The site on GspS-beta, a type II secretion system pilot lipoprotein from Salinivibrio, poses a problem of mixed chemistry. Methionines, leucines, isoleucines and tyrosines form a broad, largely nonpolar surface, with acidic and basic side chains around it. A binder has to cover that surface without stripping water from charges it cannot pair.

Target sequence: MRLVKVLLMTGLGLILSACSSTQHDQAAEAATQRADMIAQLLPMDIEGYSLVRARAQDVIIELTLLEKNAKKAPGQLFSGLERRYCEDNDIRNMLDSGISYTILVRDTRGRQVLKNAIDATGCAS

The starting design is a helical minibinder of 67 residues that meets the site mainly through its second and third helices: DEEEEEEAEAVISSLAAEFRRKLRSIKSSDDDDDDAFVELLFYIQRILNKLNPETFQEFLELLYDDN

Here is the predicted structure of the unmutated complex.
């Protein structure tokens, strides 16, 4: 009887833990895979910005941009990107699954000029 | 299966060609810099949604093999 009670308690705990852990682990794996694929396309230079790094940390994909000779302010760039990411069904599904993007913009001296997140909470606003 | 492999290769080749055309289109539209960079980052995400690590490597090989 002791082994049966232990198995039931262990099984119930495993089910609950596995469900929560599985969703998070799937999101983290997807974020890592996506960041690794993006990183293999870098660097990409467009209109005075350069995307120079993509790296996942847990469920967060951090994209690092250098502001070189850009005409548009980083805040305008971020707002446009957030809108497009929130509007796209496939990207929105990634955000709803728990993945987020952090847009980090630095100037040529390495100073941080913007660091903002695109996530499901922001899209719902 | 040779037919399945040929179909997959054709899809990846089509994605690589589409990516190159999009990059040329974005770079030639240099007066609209806000939209160009946003479009590039958005378009990359859409391409990557159709690929996995293995097919992505094939995509890269085709992308860089173009003269």
């Amino acid at each position: 009887m002791r082994l049966v009670k232990v198995l039931l308690m262990t099984g119930l705990g495993l089910i609950l833990s596995a469900c929560s852990s599985t969703q998070h682990d799937q999101a983290a794996e997807a974020a890592t895979q996506r960041a690794d694929m993006i990183a293999q396309l870098l660097p990409m230079d467009i209109e005075g910005y350069s995307l120079v790094r993509a790296r996942a940390q847990d469920v967060i994909i951090e994209l690092t941009l250098l502001e070189k000779n850009a005409k548009k302010a980083p805040g305008q760039l971020f707002s446009g990107l957030e809108r497009r990411y929130c509007e796209d069904n496939d990207i929105r599904n990634m955000l709803d699954s728990g993945i987020s993007y952090t847009i980090l913009v630095r100037d040529t001296r390495g100073r941080q000029v913007l660091k903002n997140a695109i996530d499901a909470t922001g899209c719902a606003s | 299966d040779e037919e399945e492999e040929e179909e997959a290769e054709a899809v990846i080749s089509s994605l690589a060609a589409e990516f190159r055309r999009k990059l040329r289109s974005i770079k030639s539209s240099d007066d609209d810099d806000d939209d160009a960079f946003v479009e590039l980052l958005f378009y990359i995400q859409r391409i990557l949604n159709k690929l996995n690590p293995e097919t992505f490597q094939e995509f890269l090989e085709l992308l860089y093999d173009d003269n």

All structures here are computer models, and all effects on binding are predicted from them rather than measured. Each round alters the working design, meaning the best so far, and is compared with it.

## Round 1: D30K/P53Y

D30K/P53Y is predicted to be tolerated, with no clear gain. Binder loop position 30 only grazes target E47 with either charge, so the lysine finds no salt bridge. In helix 3, P53 rests against target Q33, whereas tyrosine merely brushes target D36 and Q40. Both positions appear peripheral, and the starting design stays.

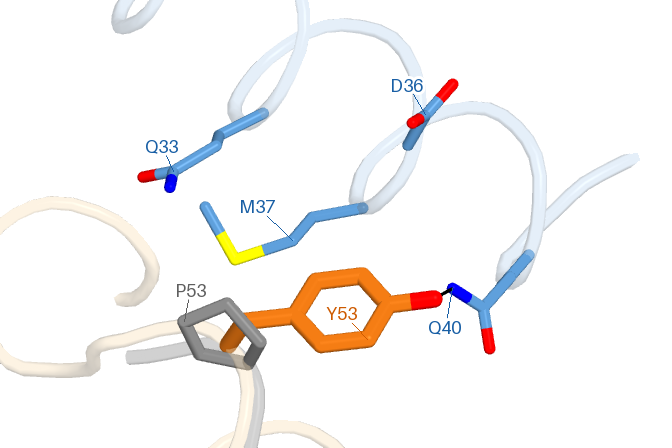
P53Y near target Q33, D36, M37 and Q40, with the old side chain gray, the new one orange and target residues blue. Throughout, dashed lines are the polar contacts of just the one model drawn; the description keeps to bonds found in a majority of the models.

## Round 2: N49L/F56A

With N49L/F56A, predicted binding is weaker, and the pair is dropped. Binder N49 in helix 2 hydrogen-bonds to target R34, while F56 in helix 3 covers target M37, Q40 and L41. The variant cannot be placed reliably. Either substitution could be responsible, since leucine's side chain cannot hydrogen-bond and alanine covers little surface.

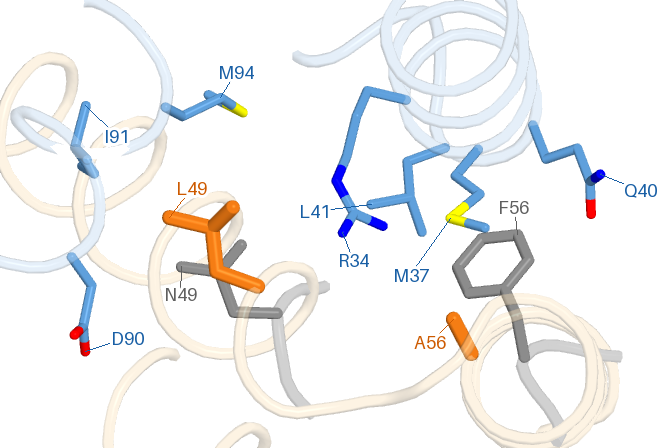
N49L/F56A with target R34, M37, Q40, L41, D90, I91 and M94.

## Round 3: Q45L/P53Q

Q45L/P53Q is expected to hurt and is not kept. Binder Q45 in helix 2 lies against target Y85, I91 and Y101 and hydrogen-bonds to R34 and Y101. No dependable pose emerges. Because position 53 has already accepted tyrosine, losing the glutamine amide at 45 seems the likelier cause.

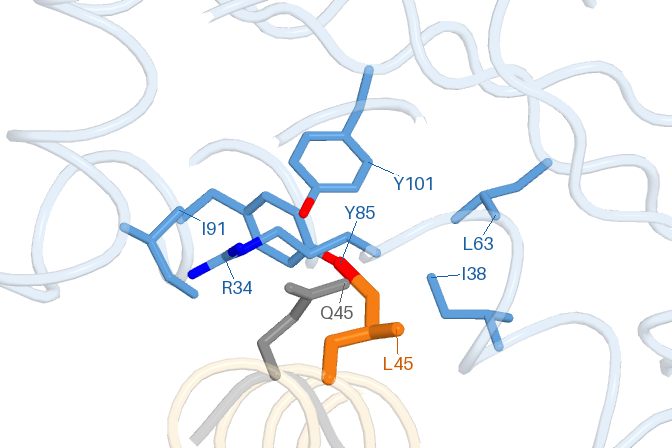
Q45L with target R34, I38, L63, Y85, I91 and Y101.

## Round 4: L48P

Predicted affinity falls with L48P, so leucine stays. Binder L48 nestles against target R34, M37 and I38. Proline offers less nonpolar reach and lacks the backbone NH that a helix needs. It probably disturbs both the packing and helix 2, although the variant's binding mode is uncertain.

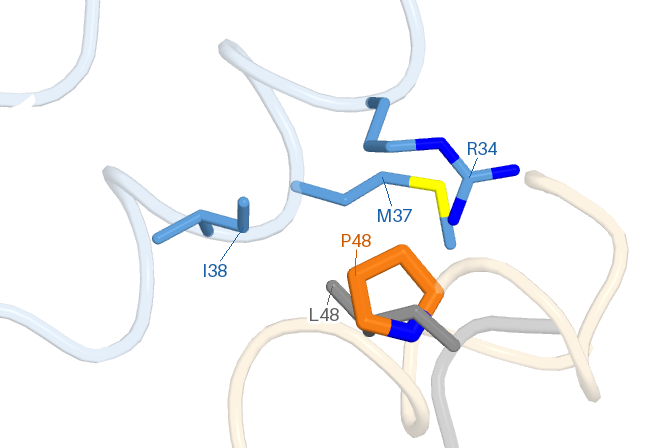
L48P with target R34, M37 and I38.

## Round 5: F56D/Q57L

F56D/Q57L is predicted to be damaging and is set aside. Aspartate puts a charge where the binder's ring covers target M37 and L41, and leucine removes the amide through which binder Q57 bonds to target Q40. Both plausibly loosen helix 3, but there is no trustworthy pose to confirm it.

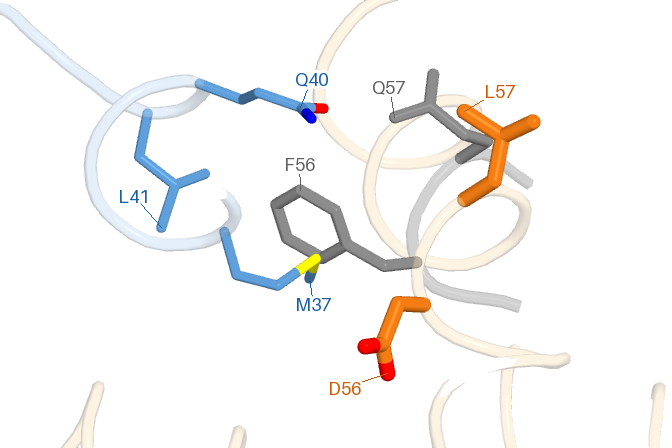
F56D/Q57L with target M37, Q40 and L41.

## Round 6: L41N/L48H

The modelled interface deteriorates sharply with L41N/L48H, and both leucines are retained. Binder L41 meets target L81, and binder L48 covers the patch around target M37 and I38. The variant has no convincing placement, perhaps because burying polar groups on these greasy surfaces costs too much hydration.

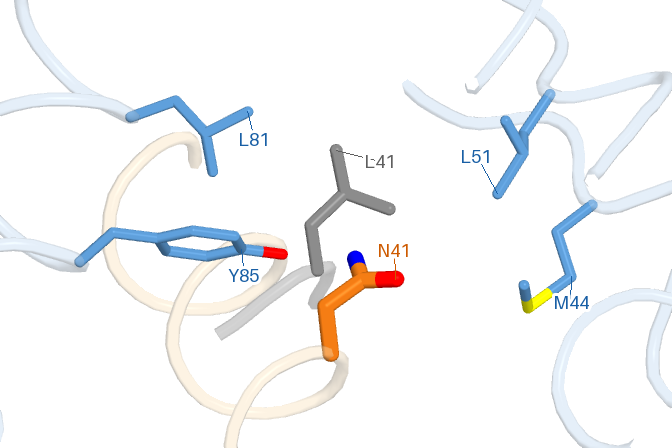
L41N laid onto the earlier design's pose, with target M44, L51, L81 and Y85.

## Round 7: I47V/N52T

Predicted binding is stronger with I47V/N52T, which becomes the working design. Binder position 47 has no consistent target contact before or after. In the following loop, N52 skims target Q33 and M37, and threonine skims only M37.

Elsewhere, binder Q45 gains a hydrogen bond to target Y85, binder F37 and P53 reach target L51 and M37 respectively, and binder I44 leaves target L41. The helices may seat differently, but neither substitution can be credited alone.

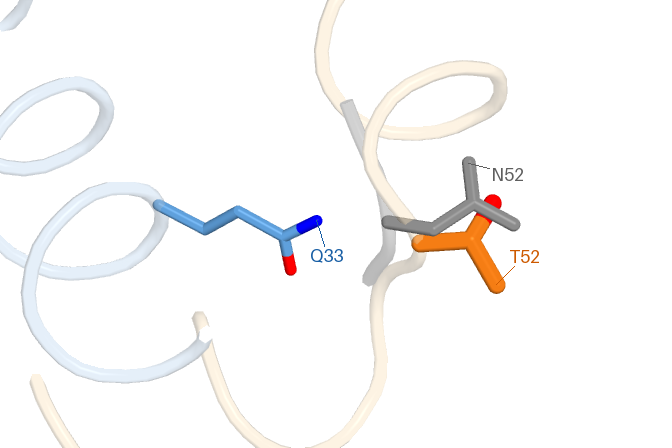
N52T with target Q33.

## Round 8: Q45D/F56R

Q45D/F56R makes predicted affinity fall steeply and is discarded. No reliable complex is modelled. Aspartate may be too short to reproduce the bonds from binder Q45 to target R34, Y85 and Y101, while arginine brings a charge to where binder F56 covers target M37.

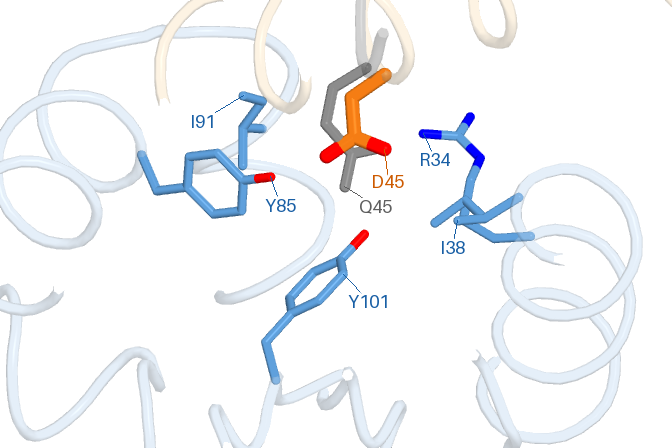
Q45D laid onto the earlier design's pose, with target R34, I38, Y85, I91 and Y101.

## Round 9: F42T/F56M

F42T/F56M is expected to hurt badly and is not adopted. Binder F42 in helix 2 spans target R84, D88 and I91, and binder F56 lies on target M37 and Q40. The new contacts are unresolved. Threonine is small and less suited to a helix, and flexible methionine may be a poor substitute for a flat ring.

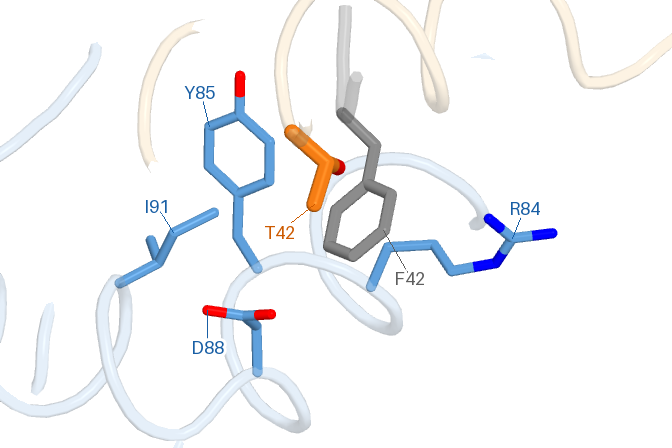
F42T with target R84, Y85, D88 and I91.

## Round 10: L41F/Y64L

With L41F/Y64L the modelled interface deteriorates, so the working design stands. Binder L41 touches target L81 and has a backbone hydrogen bond to Y85; phenylalanine instead meets target M44, I46, L51 and Y85. Binder position 64 loses its faint contact with target Q40 and L41.

Other contacts shift too, with binder F19, I26 and A36 leaving target M44, I46 and E47 respectively. The larger ring may displace its neighbours, though Y64L could contribute.

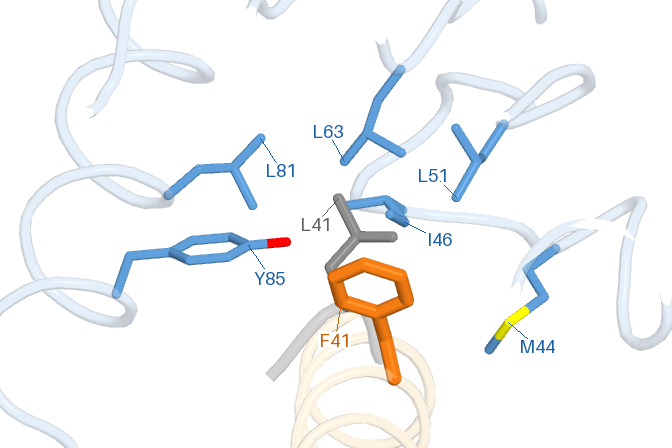
L41F with target M44, I46, L51, L63, L81 and Y85.

## Round 11: T55E

Predicted binding is much weaker with T55E, and threonine stays. Neither side chain makes a lasting target contact from this helix 3 position. Binder L41 and Q45 lose their hydrogen bonds to target Y85 and binder P53 leaves target M37, while binder I44 and L60 reach target L41. These shifts do not clearly explain so large a loss; an effect on the binder's own fold is possible.

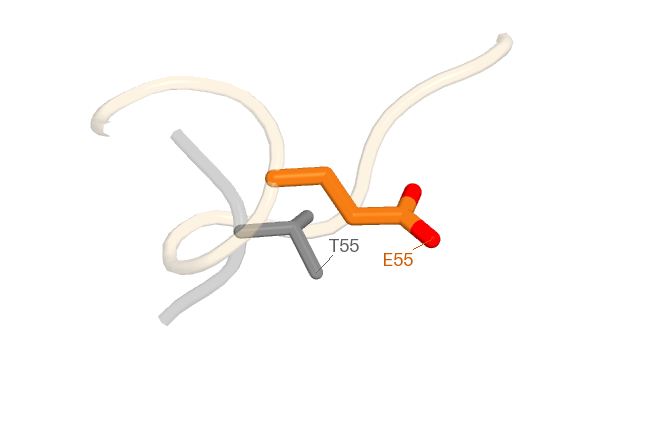
T55E, with no target residue close enough to be drawn.

## Round 12: A36K

Predicted affinity rises greatly with A36K, which is carried forward. At this helix 2 position alanine simply touches target E47, whereas lysine forms a salt bridge with it and lies along target I46. Binder D32 also gains a salt bridge with target K72.

This stretch of the binder is very acidic, and its D33 sits close to target E47. A positive charge probably offsets that repulsion as well as supplying a direct partner.

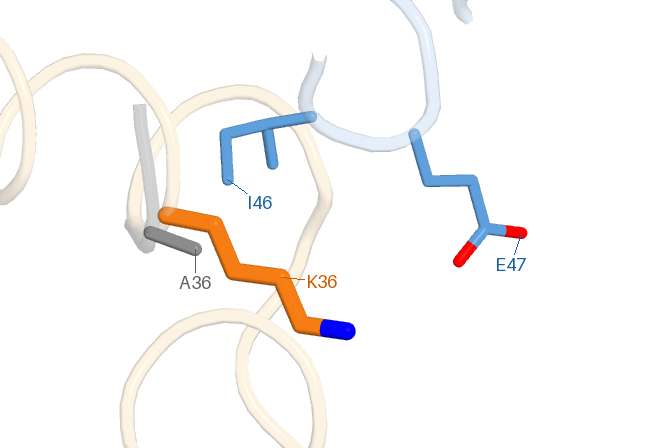
A36K with target I46 and E47.

## Round 13: L41R/N49Q

L41R/N49Q is predicted to be severely damaging and is dropped. Binder L41 now sits against target L51 and L81, where an arginine's charge would probably be costly to bury. The longer glutamine might also upset the bond from binder N49 to target R34. The variant's pose is too uncertain to check either idea.

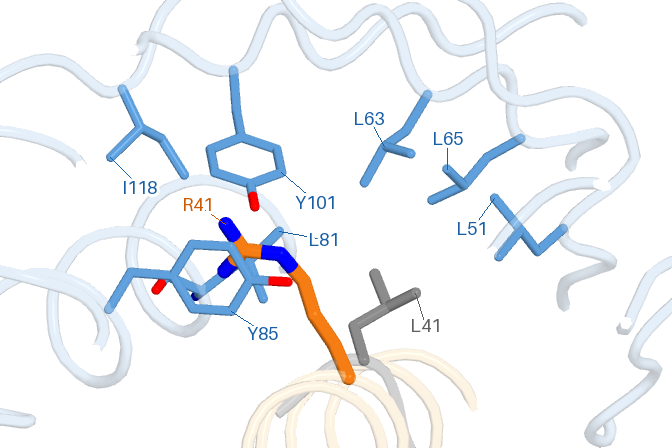
L41R laid onto the earlier design's pose, with target L51, L63, L65, L81, Y85, Y101 and I118.

## Round 14: D32E/Q45Y

The modelled interface deteriorates greatly under D32E/Q45Y, and neither substitution is kept. The salt bridge from binder D32 to target K72 dwindles to a glancing touch. Tyrosine at binder position 45 lies against target R34, D90, I91 and M94, without glutamine's hydrogen bonds to R34, Y85 and Y101. The new packing apparently cannot repay the polar contacts lost at both positions.

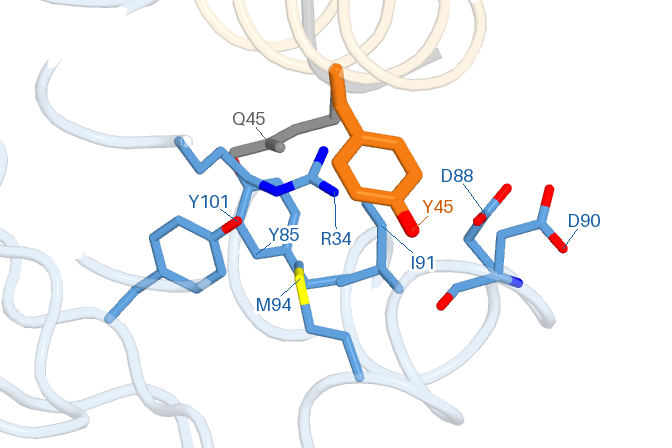
Q45Y with target R34, Y85, D88, D90, I91, M94 and Y101.

## Round 15: F42I

F42I leaves predicted binding essentially unchanged, so the working design keeps phenylalanine. Isoleucine holds on to target R84 and Y85 but gives up D88 and I91, while binder L41 trades packing on target L51 for Y85. A bulky aliphatic side chain seems sufficient here.

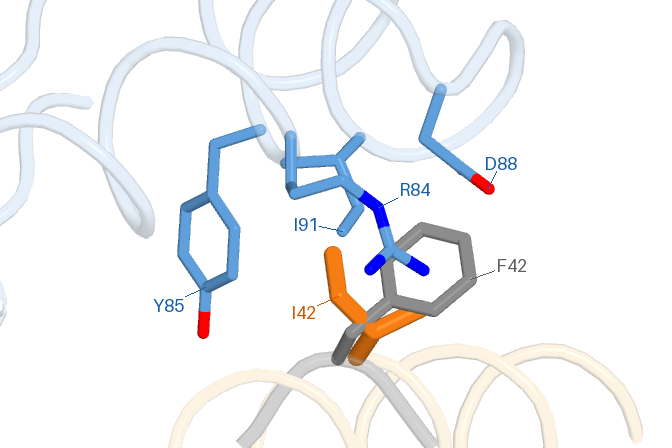
F42I with target R84, Y85, D88 and I91.

## Round 16: L60H

L60H is predicted to be tolerated, but brings no advantage and is not adopted. Both side chains lean on target Q40 from helix 3, and histidine adds a hydrogen bond to its backbone. Meanwhile binder V38 loses contact with target R84. The new bond may do little more than replace one to water.

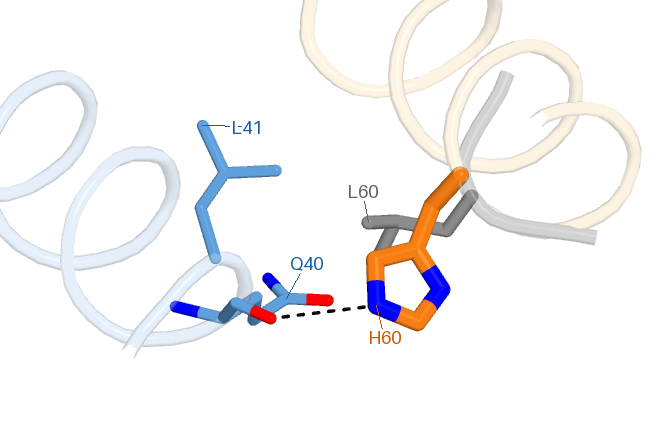
L60H with target Q40 and L41.

## Round 17: F37I/Q45E

F37I/Q45E is predicted to be advantageous and enters the working design. In helix 2, isoleucine preserves the ring's contacts with target I46, Y49, L65 and L77, while releasing S50 and L51. Nearby, binder D34 leaves target K72 and hydrogen-bonds to target Y49 and the backbone of G75.

Binder E45 turns the hydrogen bond with target R34 into a salt bridge, keeping glutamine's packing and its bond to Y101, though not the bond to Y85. Adding charge at the same length may explain why glutamate fits where aspartate, leucine and tyrosine apparently do not. The two substitutions' contributions cannot be separated.

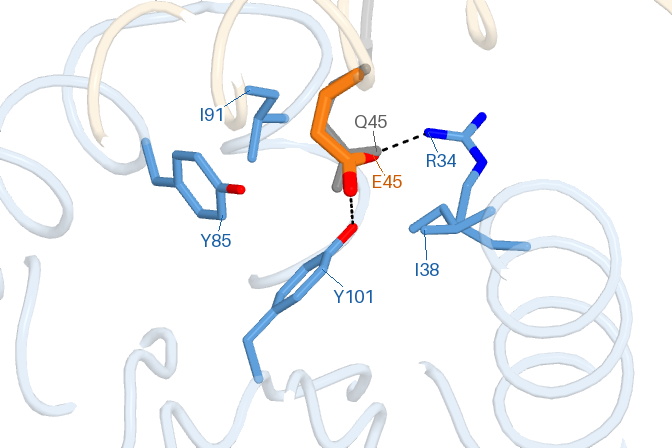
Q45E with target R34, I38, Y85, I91 and Y101.

## What the target wants

The best design overall carries A36K/F37I/Q45E/I47V/N52T, and its predicted binding is far stronger than the starting design's, with a confidently modelled interface: DEEEEEEAEAVISSLAAEFRRKLRSIKSSDDDDDDKIVELLFYIERVLNKLTPETFQEFLELLYDDN

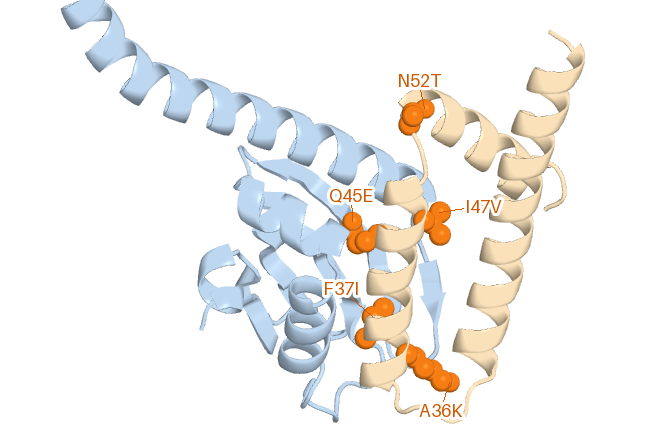
The final complex, with the target pale blue, the binder pale orange and side chains that differ from the start as orange spheres.

The predictions favor a helix with a nonpolar face, made of binder I37, V38, L40, L41, F42, I44 and L48, supported by F56 on the next helix. Positions 37 and 42 accept phenylalanine or isoleucine. Leucine remains preferred at 41 and 48 and phenylalanine at 56, although most of that evidence comes from paired substitutions.

Around this face they favor complementary charges. The clearest case is lysine at binder position 36, opposite target E47. Position 45 suits glutamate or glutamine, reaching target R34 and Y101, and binder D32, E39 and R46 pair with target K72, R84 and D88 respectively. Binder positions 30, 53 and 60 show some latitude.

The models argue against polar or charged replacements at binder positions 41, 48 and 56, proline at 48, and a side chain of different length or nonpolar character at 45. They also disfavor glutamate at 55, even though that position makes no sustained contact with the target.